# A minibinder against ribosomal protein uL23

The target is large ribosomal subunit protein uL23 from Chloroflexota.

Target sequence: MTAISLHDVLLRPVISEKSMAETERGNYTFAVRRDANKFEIKAAVEGAFKVTVLDVRVQSVKPKQKRRGRRTPGIVPGWRKAVVSIAPGQKIELFEAV

Starting binder sequence: HRARREQLEQEVGFDMVLLKALARKMPEVARPYREAVRVVRALRSGSASSAELLRSMRRIMRRYRGMPEEVVDYLRAIYRNIRALVELAQ

Modelled complex:
Amino acid sequence: MTAISLHDVLLRPVISEKSMAETERGNYTFAVRRDANKFEIKAAVEGAFKVTVLDVRVQSVKPKQKRRGRRTPGIVPGWRKAVVSIAPGQKIELFEAV
Amino acid sequence: HRARREQLEQEVGFDMVLLKALARKMPEVARPYREAVRVVRALRSGSASSAELLRSMRRIMRRYRGMPEEVVDYLRAIYRNIRALVELAQ
């Protein structure tokens, strides 16, 4: 069994007013590979950020169909969103920590 | 546009954290990581021109093109996101 590649599971952070507000509660949102399970997501977050993950909630974001201008591919592919809760007193910082 | 800028900045930070994690496991990644840190700090502080930032990242990618694919992919992602930030600022 090869080590789980962090890039293969965690694709990017999801930044919105809602997700930023959730960070104050210790909840962080990532786009993840569509077939990633909660165990893989927990392991990837803990390995990448050296935090303790208490909970992982996943949500599939539905594909979108483009109804106007159907001269191009009409579907925006769906993706998987993970909301990760970390232990109190811990924090994930990204751009600010470089 | 503000939300897009913030998203791109956090994506740069995200890739830098992942590259740092690789550097902890693979000592040879420490050097490309440190070189990328300097570029990203210059981006954040505004101390380098757009051309200098992009030139520096291209130099890093060229110098380290022989690294494991995962390392090369992170460097490319960082470059792409810095380029997008530069283009957004125009």

Every structure here is predicted, and every effect on binding is computed from those models rather than measured.

## Around the target's C-terminal tail

The first round makes G13E in binder helix 1, and computed binding goes down sharply. The glycine only grazes target L94, F95 and V98, and with glutamate the complex cannot be modelled reliably. The helix probably lies too close to the tail to admit a long, charged side chain.

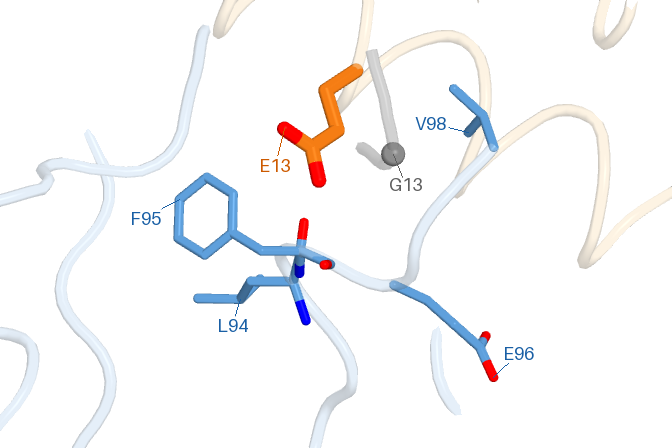
G13E beside target L94, F95, E96 and V98, with the old side chain gray, the new one orange and target residues blue. Only one of the repeated predictions is pictured each time, with dashes for its possible hydrogen bonds; the text follows the consensus of the predictions, so the two can differ.

E9N, a turn earlier, also sends computed binding far down. Binder E9 rests against target F95, whereas the asparagine variant finds no dependable placement. Lost length or lost charge could be responsible.

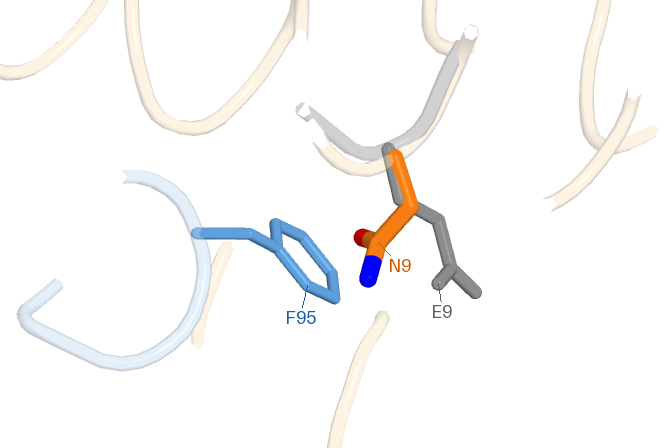
E9N laid onto the earlier pose, beside target F95.

With Q7Y+F14Y, computed binding drops steeply. In the baseline, binder Q7 hydrogen-bonds to the backbone of target P13 and I15, while binder F14 sits among target L10, L11, R12, P13, F30, F49 and L94. The variant's pose is uncertain, and neither tyrosine can be blamed separately.

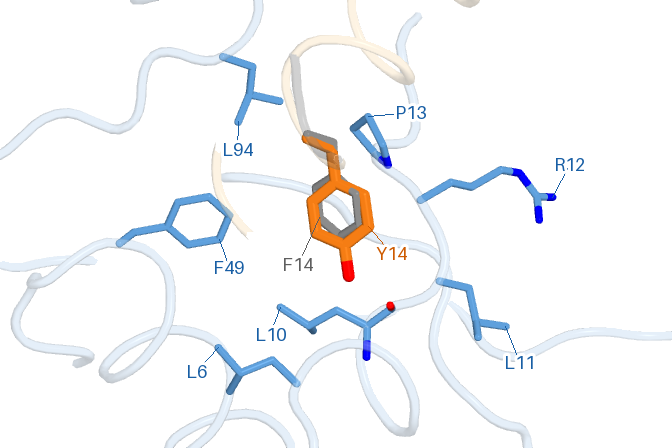
F14Y laid onto the earlier pose, among target L6, L10, L11, R12, P13, F49 and L94.

M16R, further along helix 1, takes computed binding down by a large margin. The methionine lies against target V98, and the arginine variant yields no trustworthy complex. A charged group may be a poor neighbour for this nonpolar side chain.

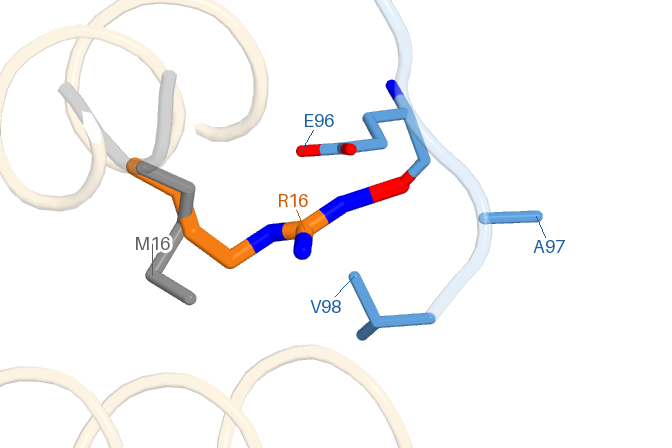
M16R near target E96, A97 and V98.

The next round makes R44K in helix 2, and computed binding goes up. Like arginine, lysine touches target F95 and hydrogen-bonds to the backbone of F95 and V98. Binder Q10 trades its bond to target E96 for one to the F95 backbone, binder V17 reaches target L94, and binder R41 releases target V98. The smaller charged group may let the tail settle more favorably. R44K enters the baseline.

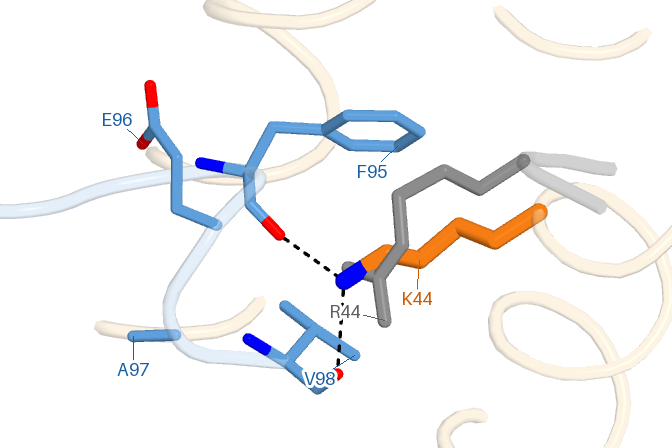
R44K beside target F95, E96, A97 and V98.

## The start of helix 1 and outlying positions

A3L raises computed binding and is carried forward with R44K. Alanine has no stable partner, but leucine reaches target S16 and E17. Binder E6 gains target M20 and binder R41 regains target V98, although binder F14 loses target L94 and binder E70 loses target H7. The larger nonpolar side chain plausibly extends the buried surface at this end.

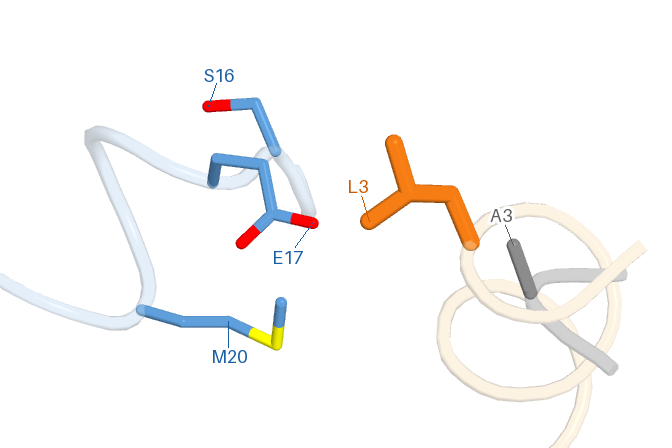
A3L next to target S16, E17 and M20.

After E6L, computed binding is essentially unchanged, and the baseline stands. Either side chain lies against target I15 and M20, suggesting that glutamate's hydrocarbon stem already serves this nonpolar patch.

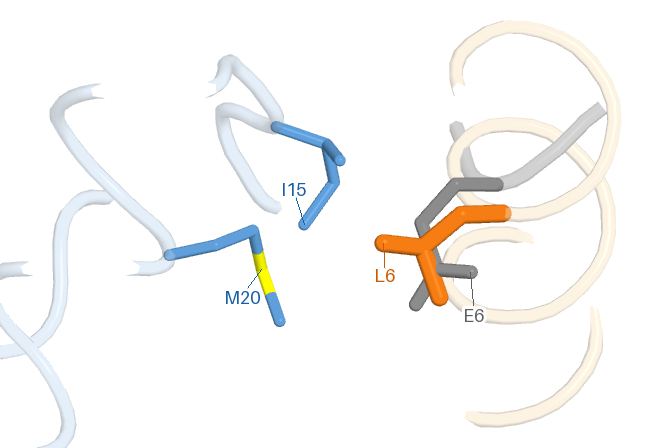
E6L against target I15 and M20.

E69P, in helix 4, leaves computed binding level and is not kept. Neither residue holds a contact with the target, and the loss of binder L18's contact with target L6 has no evident cost.

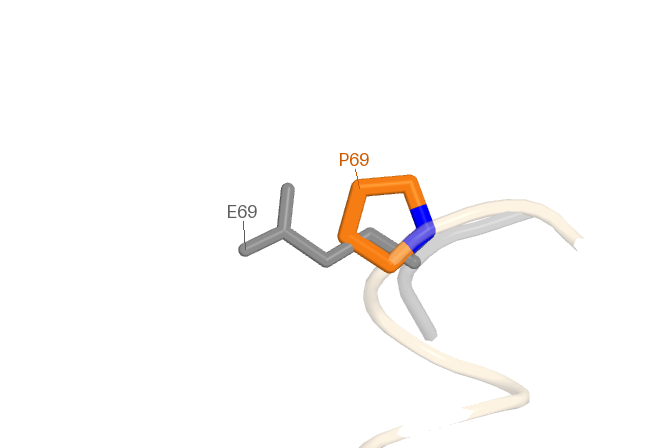
E69P, with no target residue close enough to draw.

S50G, in helix 3, likewise makes no real difference to computed binding and is set aside. Serine and glycine both lie away from the target, although binder L18 again parts from target L6.

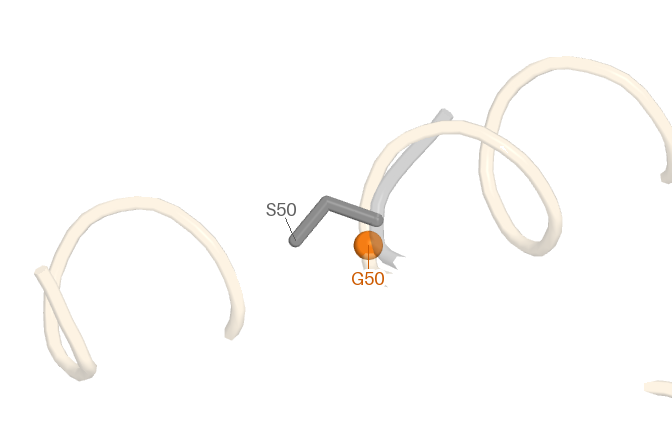
S50G, with no target residue in drawing range.

## The binding face of helix 1

Under Q7M, computed binding goes down. Methionine still touches target I15, but it lacks the amide with which glutamine bonds to the backbone of target P13 and I15. That exposed backbone seems to prefer a polar partner. Binder L3 also loses target E17, and binder E6 loses target I15.

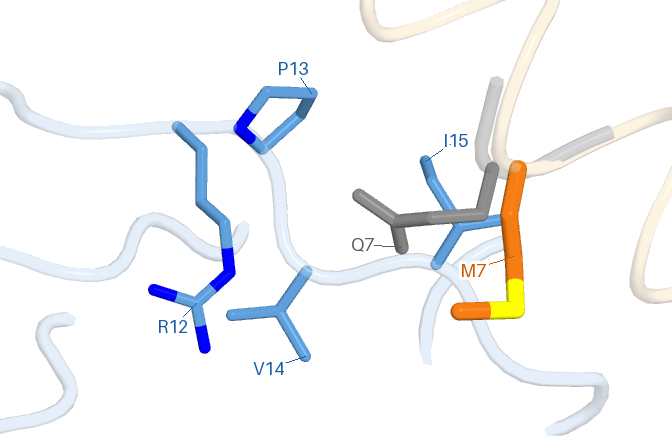
Q7M alongside target R12, P13, V14 and I15.

F14M holds computed binding about steady and is not adopted. Methionine keeps the ring's contacts with target L10, L11, R12, P13 and F30, and exchanges F49 for L94. A long, flexible nonpolar side chain apparently fills this pocket as adequately as an aromatic one.

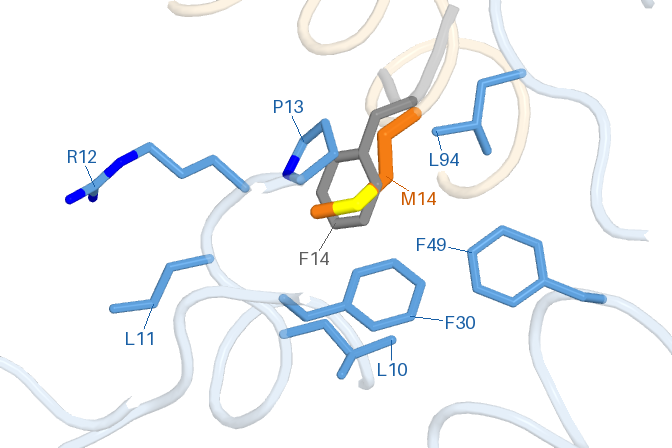
F14M among target L10, L11, R12, P13, F30, F49 and L94.

A round with E9D gives much the same computed binding, so glutamate stays. Aspartate still meets target F95, though binder V40, R41 and K44 each shed a contact with the tail. Since the similarly sized asparagine fares so badly, negative charge seems to matter more here than length, even though the contacts show no charged partner.

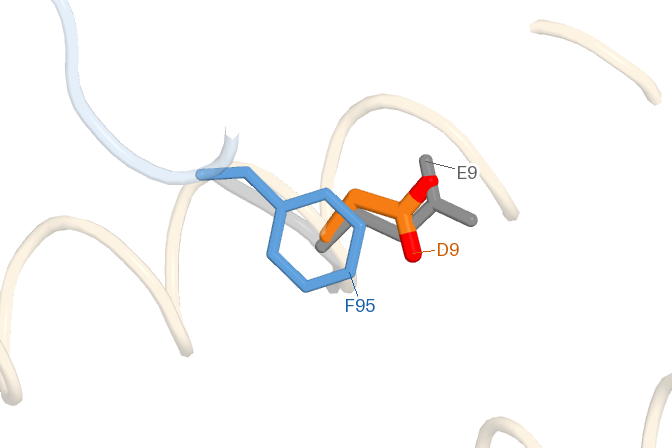
E9D beside target F95.

F14I lowers computed binding. Isoleucine retains target R12, P13 and F30 and picks up L94, but gives up L10, L11 and F49. Methionine also forgoes F49 without penalty, so the likelier cause is that the short, branched side chain cannot reach target L10 and L11.

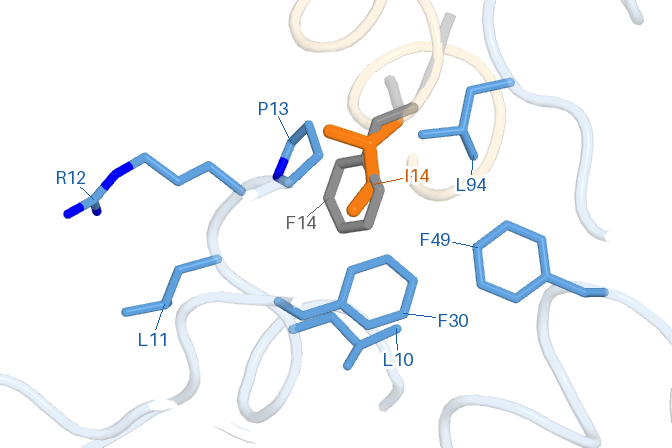
F14I with target L10, L11, R12, P13, F30, F49 and L94.

With F14W, computed binding stays about where it was, and phenylalanine remains. Tryptophan keeps target L10 and L11, consistent with a need for reach, while swapping target F30 for target L6 and hydrogen-bonding to the L11 backbone. Losses nearby may offset these gains, including binder Q7's bond to target P13 and binder Q10's contact with target L94.

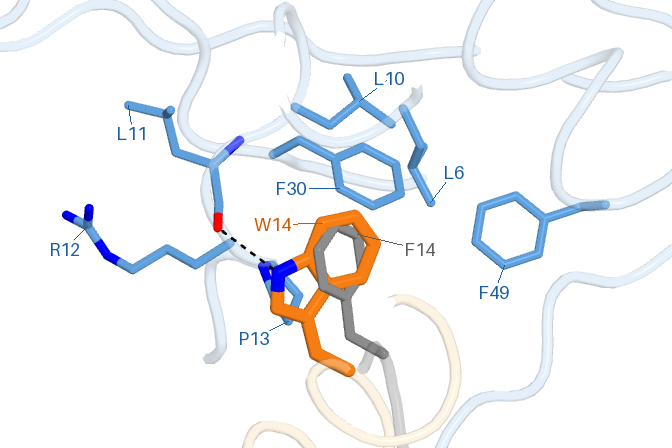
F14W among target L6, L10, L11, R12, P13, F30 and F49.

E9L+E11I drives computed binding far down. The leucine still touches target F95, while the isoleucine keeps target P13 but loses R12. Binder Q7 and Q10 lose their bonds to the backbone of target P13 and F95, respectively. The result fits a preference for an acid at binder position 9, but removing a negative charge beside target R12 could also contribute.

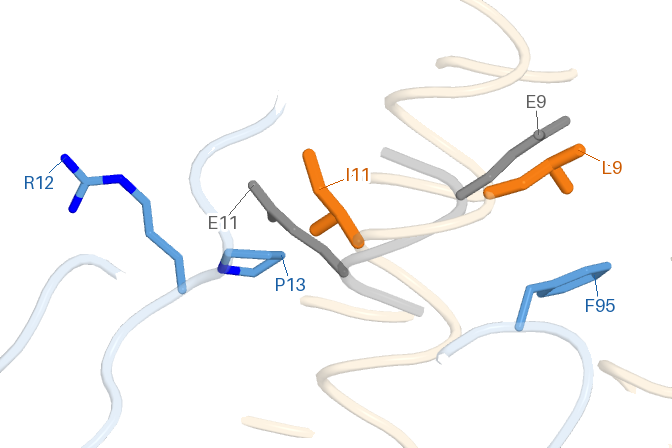
E9L+E11I near target R12, P13 and F95.

For E6L+D15N, computed binding goes up, and both mutations join the baseline. The leucine covers target I15 and M20 as glutamate did, and neither residue at binder position 15 has a lasting target contact. Binder R41 loses target V98. Because E6L alone is neutral on the same baseline, the gain seems to need D15N, by itself or in combination. The contacts do not explain it.

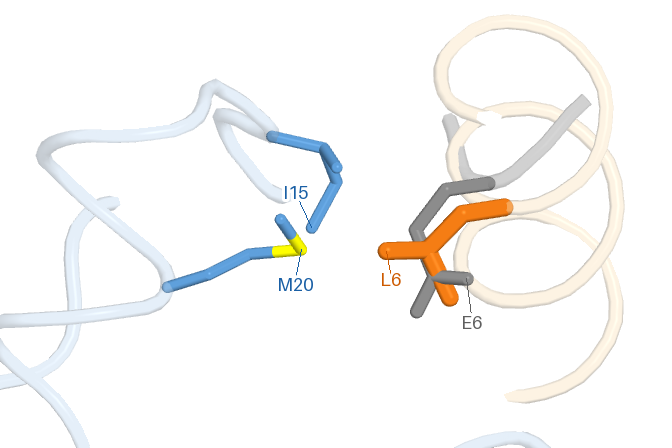
E6L beside target I15 and M20.

E9W brings computed binding sharply down. Unlike glutamate, tryptophan keeps no hold on target F95. Binder L43 loses that residue too, and binder L3 slips from target S16. Loss of the acid is again a plausible cause, perhaps compounded by the bulky ring.

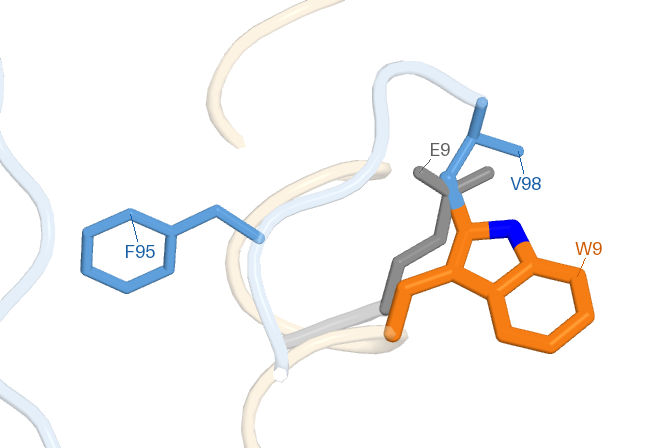
E9W near target F95 and V98.

## The interface as a whole

The best design of the series is A3L+E6L+D15N+R44K. Its interface is confidently predicted, and its computed binding is far above that of the start.

Final binder sequence: HRLRRLQLEQEVGFNMVLLKALARKMPEVARPYREAVRVVRALKSGSASSAELLRSMRRIMRRYRGMPEEVVDYLRAIYRNIRALVELAQ

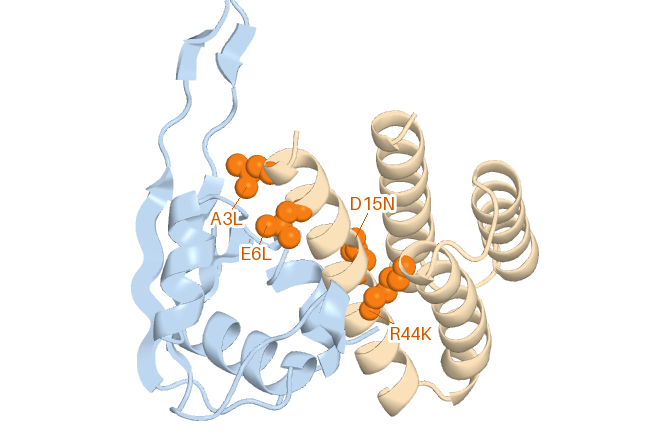
The final complex, with the target pale blue, the binder pale orange and side chains that differ from the start as orange spheres.

The predictions favor a binder whose first helix carries most of the interface. Position 14 needs a largely nonpolar side chain long enough to reach target L10 and L11, and phenylalanine, methionine and tryptophan all serve. Position 9, beside target F95, favors glutamate or aspartate. Glutamine is preferred to methionine at position 7, although its backbone bonds are absent from the final model. Leucine suits position 3, near target S16, and leucine at 6 is favored when paired with asparagine at 15.

The target's tail is held by binder Q10, V12, M16, V40 and L43, together with position 44, where lysine is predicted to do better than arginine.

The models argue against glutamate in place of binder G13, arginine at 16, isoleucine at 14 and removal of the acid at 9. They also disfavor Q7Y+F14Y and E9L+E11I as pairs, and show no benefit from the mutations tried at outlying positions 50 and 69.